The target is a carrier domain-containing protein from Streptomyces. Its site is a largely helical surface, with hydrophobic side chains flanked by acidic ones.

Target sequence: MSAEVSAPSAPQASAPQPSAPAVITLGTVRELLSDRKIFPGVPDDLGDDSELVLDSLGLVWLLHVVEERYGLVVEPGDDDIANLTSLRRLTEFLSASAAGATDGGDRVDR

Starting minibinder, which has two helices: QSSSERYIEFIKRSIYIPKKELKLLEKYKNPDAEDEIELLKERLELMEKVLKKREARLRRRQARQ

The two are predicted to dock like this:
């Protein structure tokens, strides 16, 4: 997989073209939730599938930071918010939002 | 009702509880609660900033319809 029909030999290694969008992972979310003043219900060792306690202030702050750091505008509805009950579910929601950010046809624009 | 409108309503509901908590803390003023009051004010300022940003975004989207 490293070999391709080569014309230049050295510069090819310095110009990788992976589309490396901001990938929102469990680790990303744990870092975003690390401020105990804002997220008192989210200890550093919370299990991925354990019950996440995220109050409304915490959620709003989180989505604000996500927009600032990743340029991702996330506007969850009540059913989305009700589903954010674990780090894994939150990560999946933010990842799905990032993947669909250019699609205005979901629940944003009609 | 769109997701944007639902999120704006969620933020408005979310502001209500911290505002009530702040009024109670100020009414029963305890010298040991100064840090708690200041933190709550900071959080309310953030919430209102986000609310205004989302309302402005919704208005722009509706004006294009």
């Amino acid at each position: 997989m490293s070999a391709e029909v080569s014309a230049p030999s050295a510069p090819q290694a310095s110009a990788p073209q992976p589309s490396a969008p901001a990938v929102i992972t469990l680790g990303t979310v744990r870092e975003l939730l690390s401020d105990r003043k804002i997220f008192p219900g989210v200890p550093d060792d919370l299990g991925d599938d354990s019950e996440l306690v995220l109050d409304s202030l915490g959620l709003v702050w989180l989505l604000h930071v996500v927009e600032e750091r990743y340029g991702l505008v996330v506007e969850p509805g009540d059913d989305d918010i009700a589903n954010l009950t674990s780090l894994r579910r939150l990560t999946e929601f933010l990842s799905a939002s990032a993947a669909g950010a250019t699609d205005g046809g979901d629940r944003v624009d009609r | 009702q769109s997701s944007s409108e639902r999120y704006i309503e969620f933020i408005k509901r979310s502001i209500y509880i911290p505002k009530k908590e702040l009024k109670l803390l100020e009414k029963y003023k305890n010298p040991d609660a100064e840090d708690e009051i200041e933190l709550l004010k900071e959080r309310l300022e953030l919430m209102e900033k986000v609310l205004k940003k989302r309302e402005a975004r919704l208005r722009r989207r509706q004006a294009r319809q």

All structures and outcomes are computed, with each mutation's effect inferred from modelling rather than measured. Every trial mutates the binder in the baseline, the best design so far.

## Trial 1

Y7->E/S14->A/R43->L is predicted to be a heavy loss for binding. No reliable pose emerges. In the baseline, binder Y7 lies against target V60, L63, E75 and P76, so glutamate may both sacrifice packing and repel E75.

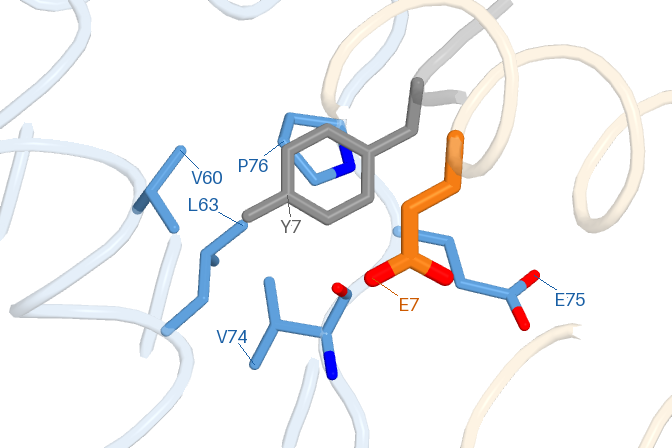
Y7->E near target V60, L63 and E75, with the old side chain gray, the new one orange and target residues blue. Dashes in these pictures mark polar contacts in a single prediction; the text counts only contacts that most of the models share.

## Trial 2

Y7->Q/R43->M/V50->L seems to diminish predicted affinity sharply, again leaving the pose uncertain. Glutamine is uncharged, so losing the aromatic ring may matter in itself, although both trials also replace binder R43.

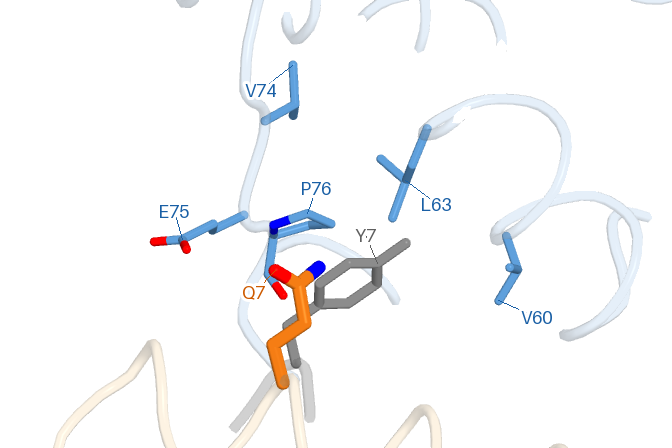
Y7->Q near target V60, L63 and P76.

## Trial 3

With R6->Q/P18->N/D35->E, modelled binding improves greatly. Binder R6 only grazed target D78, whereas Q6 packs against G77 and D78 and hydrogen-bonds to the D78 backbone. Binder N18 reaches target L57, and the longer E35 forms a salt bridge with target K37. Credit cannot be apportioned, and all three mutations enter the baseline.

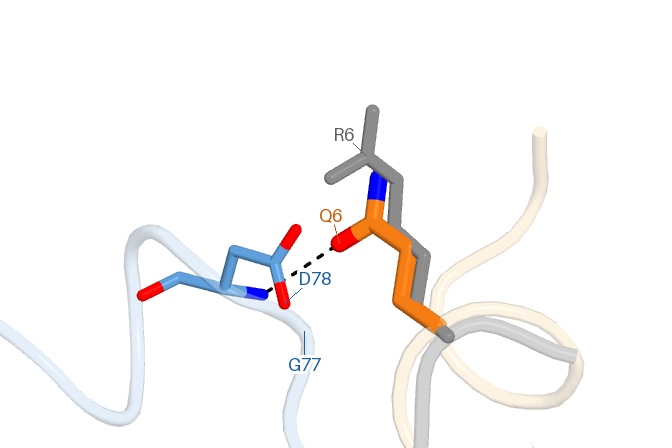
R6->Q beside target G77 and D78.

## Trial 4

Should the binder carry S4->Y/F10->N/M47->F/V50->Q, its predicted affinity falls steeply. The model finds no dependable pose. Binder F10 and V50 both covered target V60, and polar replacements probably suit that hydrophobic surface poorly.

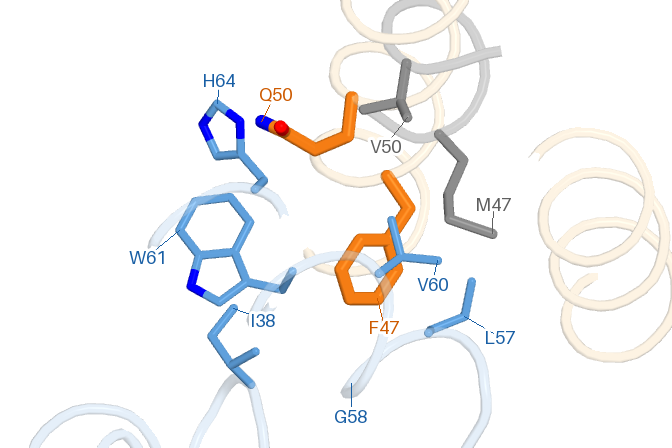
M47->F/V50->Q near target L57, V60 and H64.

## Trial 5

Y7->M/E35->D/R61->K is predicted to leave a much poorer binder. Methionine retains target L63 and P76 but gives up V60 and E75, suggesting that hydrophobicity alone cannot replace the ring. The shorter binder D35 also loses the salt bridge to target K37.

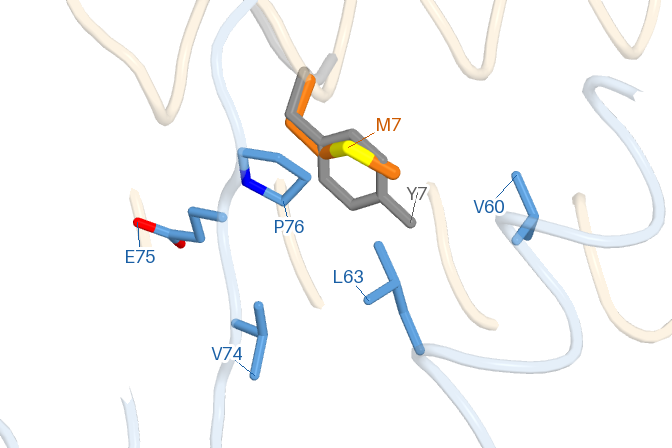
Y7->M near target V60, L63, E75 and P76.

## Trial 6

S3->K/E9->R/A33->T/M47->A is a large predicted win. In helix 1, K3 trades a hydrogen bond to the target E75 backbone for packing on G77 and a salt bridge with D80. In helix 2, A47 largely withdraws from target L57 and V60, while binder L44 gains L57, perhaps because the helix settles differently. Binder Y7 leaves target V60, and R9 and T33 make no lasting contact. All four mutations are carried forward.

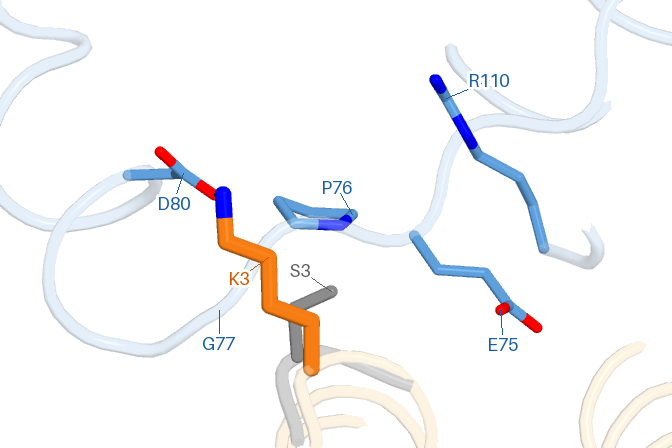
S3->K near target E75, G77 and D80.

## Trial 7

Q6->L/N18->K/L46->Y/R57->Y appears to weaken computed affinity greatly. Binder K18 gains a salt bridge with target D55, but L6 abandons target G77 and D78, Y46 loses H64, and Y57 loses V73. These losses apparently outweigh the new charge pair.

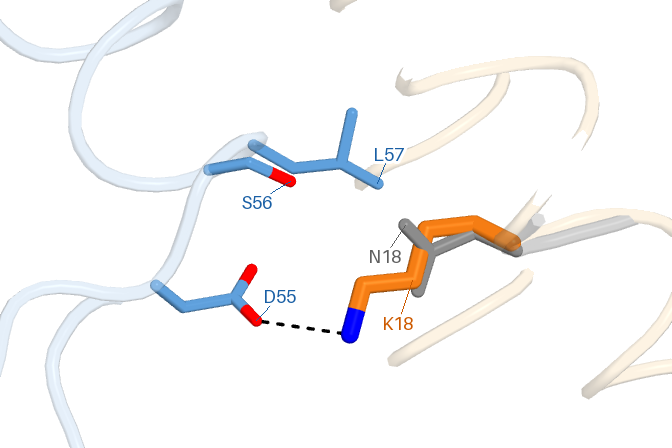
N18->K near target D55, S56 and L57.

## Trial 8

With S4->K/Y7->R/L39->F/E42->Q, modelled binding deteriorates severely. Binder R7 forms salt bridges with target E67 and E75 but leaves P76. The pose shifts, and binder K3 loses target G77 and D80. Complementary charge at position 7 may come at the cost of seating helix 1.

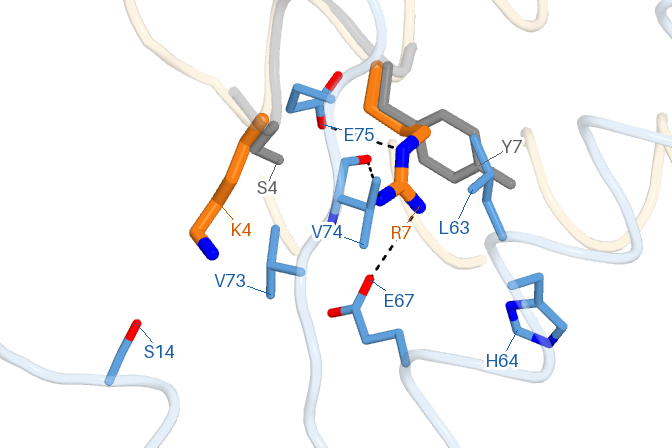
Y7->R/S4->K near target L63, E67 and E75, with the old binder laid onto the new pose.

## Trial 9

If the binder carries S4->R/L46->Y/R61->Y, its affinity is expected to fall. Binder R4 gains a salt bridge to target E75, while Y61 gives one up. As in trial 7, binder Y46 keeps target W61 but loses H64, suggesting that leucine fits better between them.

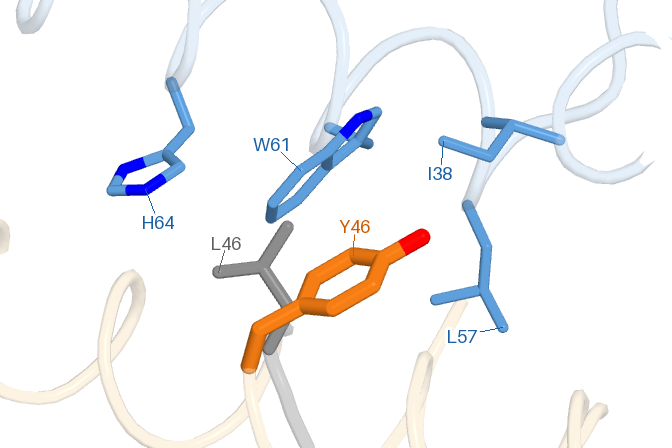
L46->Y near target W61 and H64.

## Trial 10

S14->V/E42->A/R43->K/K53->R leaves predicted binding about the same and is not adopted. Binder K43 preserves arginine's contacts with target D55, L57 and W61 and adds I38. Binder V14 swaps a hydrogen bond to target S56 for packing, and R53 loses the salt bridge to target E67. Gains and losses may cancel.

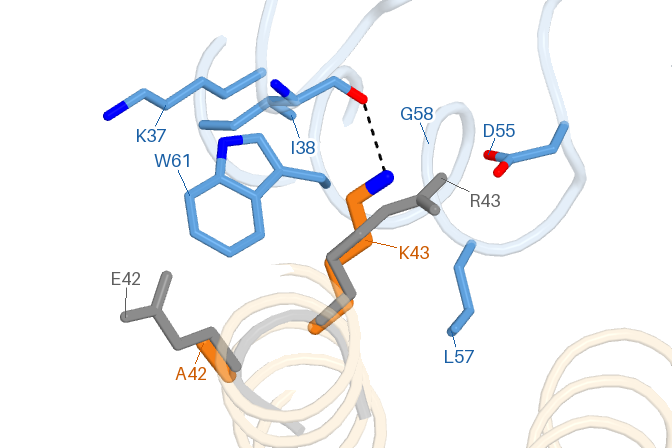
R43->K/E42->A near target I38, D55 and W61.

## Trial 11

I11->T/A47->I/R61->Q is a predicted loss. Binder T11 and I47 both pack against target V60, but binder V50 loses it, so the added bulk at 47 may simply displace a neighbour. Neutral Q61 also forfeits the salt bridge to target E75.

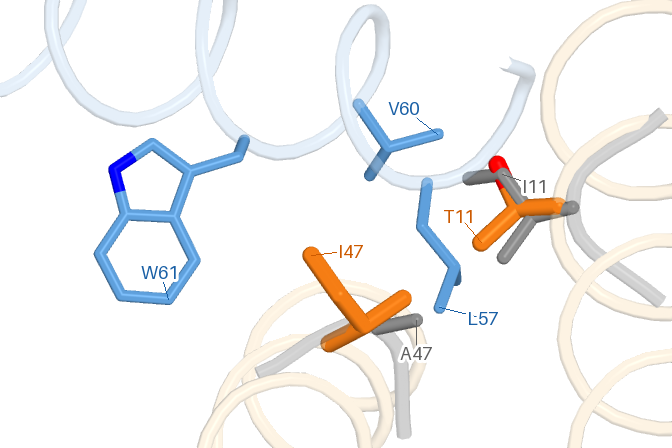
A47->I/I11->T near target L57 and V60.

## Trial 12

N18->Q/L44->A/A47->P/R61->K seems to reduce predicted affinity drastically. Binder A44 no longer reaches target L57, and K61 only brushes target E75. Proline at 47 contacts target L57 and V60, but lacks a backbone amide hydrogen and may distort helix 2.

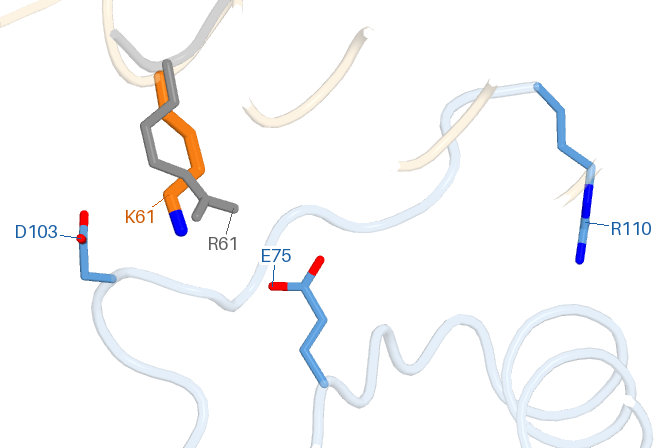
R61->K near target E75.

## Trial 13

With K3->M/A47->Y/R54->G/R57->N, computed binding declines steeply. Binder M3 keeps target G77 but cannot pair with D80, and G54 removes the salt bridges to target E67 and E75. Binder Y47 adds packing and backbone hydrogen bonds around target L57, apparently too little to compensate.

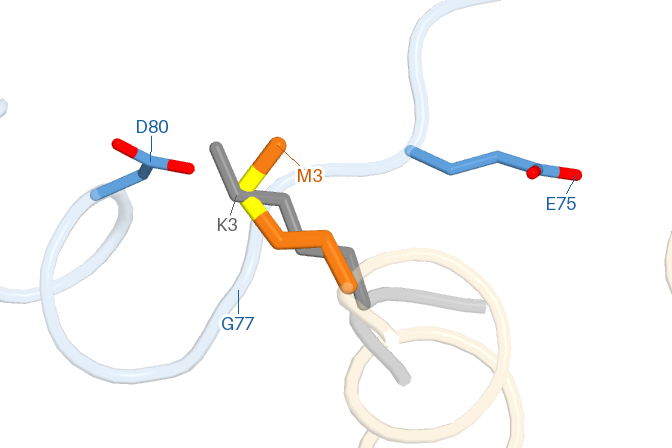
K3->M near target G77 and D80.

## Trial 14

Should the binder carry Q6->N/S14->N/L39->Q/R43->V, its predicted affinity drops. Binder N6, a methylene shorter than glutamine, loses target G77 and D78. Binder V43 retains target L57 but not D55 or W61, consistent with a need for length and positive charge there.

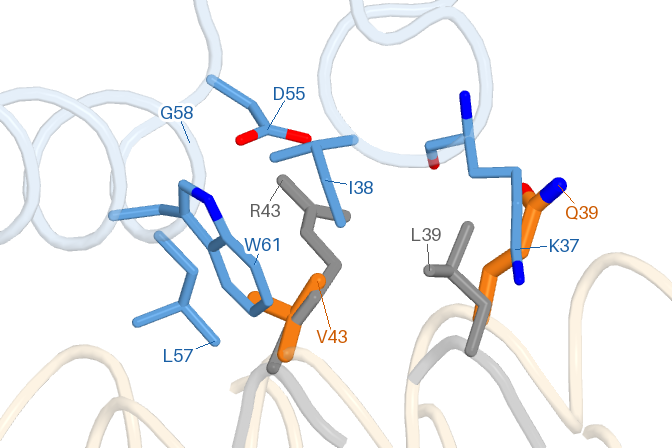
R43->V/L39->Q near target K37, D55, L57 and W61.

## Trial 15

S4->A/E34->A/K53->R is predicted to leave binding essentially unchanged, and the baseline stands. Binder A4 loses the hydrogen bond to target E75, R53 switches from target E67 to E68, and position 34 stays clear of the target. Neither original contact appears essential.

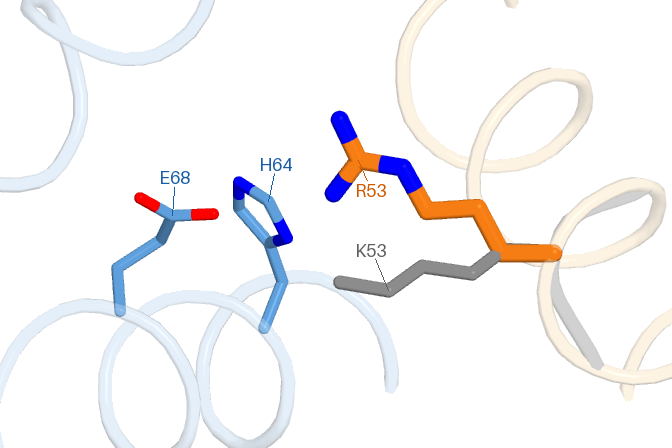
K53->R near target H64 and E68, with the old binder laid onto the new pose.

## Trial 16

F10->V/L39->A/L40->K/A47->L is a loss for predicted binding. Binder F10 spanned target S56, L59, V60 and I81, a patch that valine scarcely reaches, and A39 leaves target K37. Binder L47 packs on target L57 while N18 and L44 lose it, again suggesting displacement.

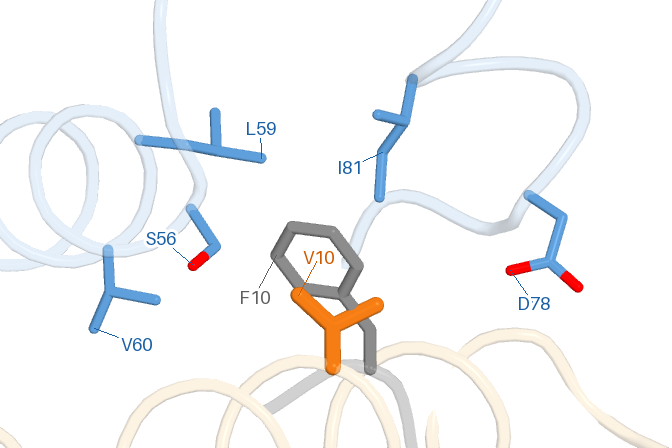
F10->V near target S56, L59, V60 and I81.

## Final design

The best design comes from trial 6 and carries S3->K/R6->Q/E9->R/P18->N/A33->T/D35->E/M47->A. Its predicted binding is far better than that of the start, and its interface is modelled with confidence.

Final sequence: QSKSEQYIRFIKRSIYINKKELKLLEKYKNPDTEEEIELLKERLELAEKVLKKREARLRRRQARQ

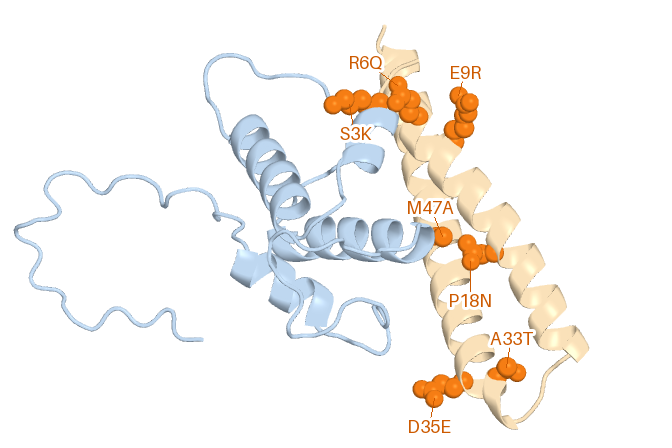
The final complex, with the target pale blue, the binder pale orange and side chains that differ from the start as orange spheres.

Because mutations came in groups, preferences at single positions are inferences. The predictions favor a hydrophobic centre, with aromatic binder Y7 on target L63 and P76, and F10 on target L59, V60 and I81. Aliphatic binder L44, L46 and V50 cover target L57, W61, V60 and H64, and a small residue at 47 appears to leave them room.

Around this centre, the predictions favor long basic side chains: binder K3 for target D80, arginine or lysine at 43 for D55, R54 for E67 and E75, and R61 for E75. Glutamine at binder position 6 suits the target D78 backbone, while positions 4, 14 and 53 tolerate some change. The changes to avoid are removing the ring at 7 or 10, placing tyrosine at 46, putting bulk or proline at 47, and adding charge pairs at the expense of existing packing.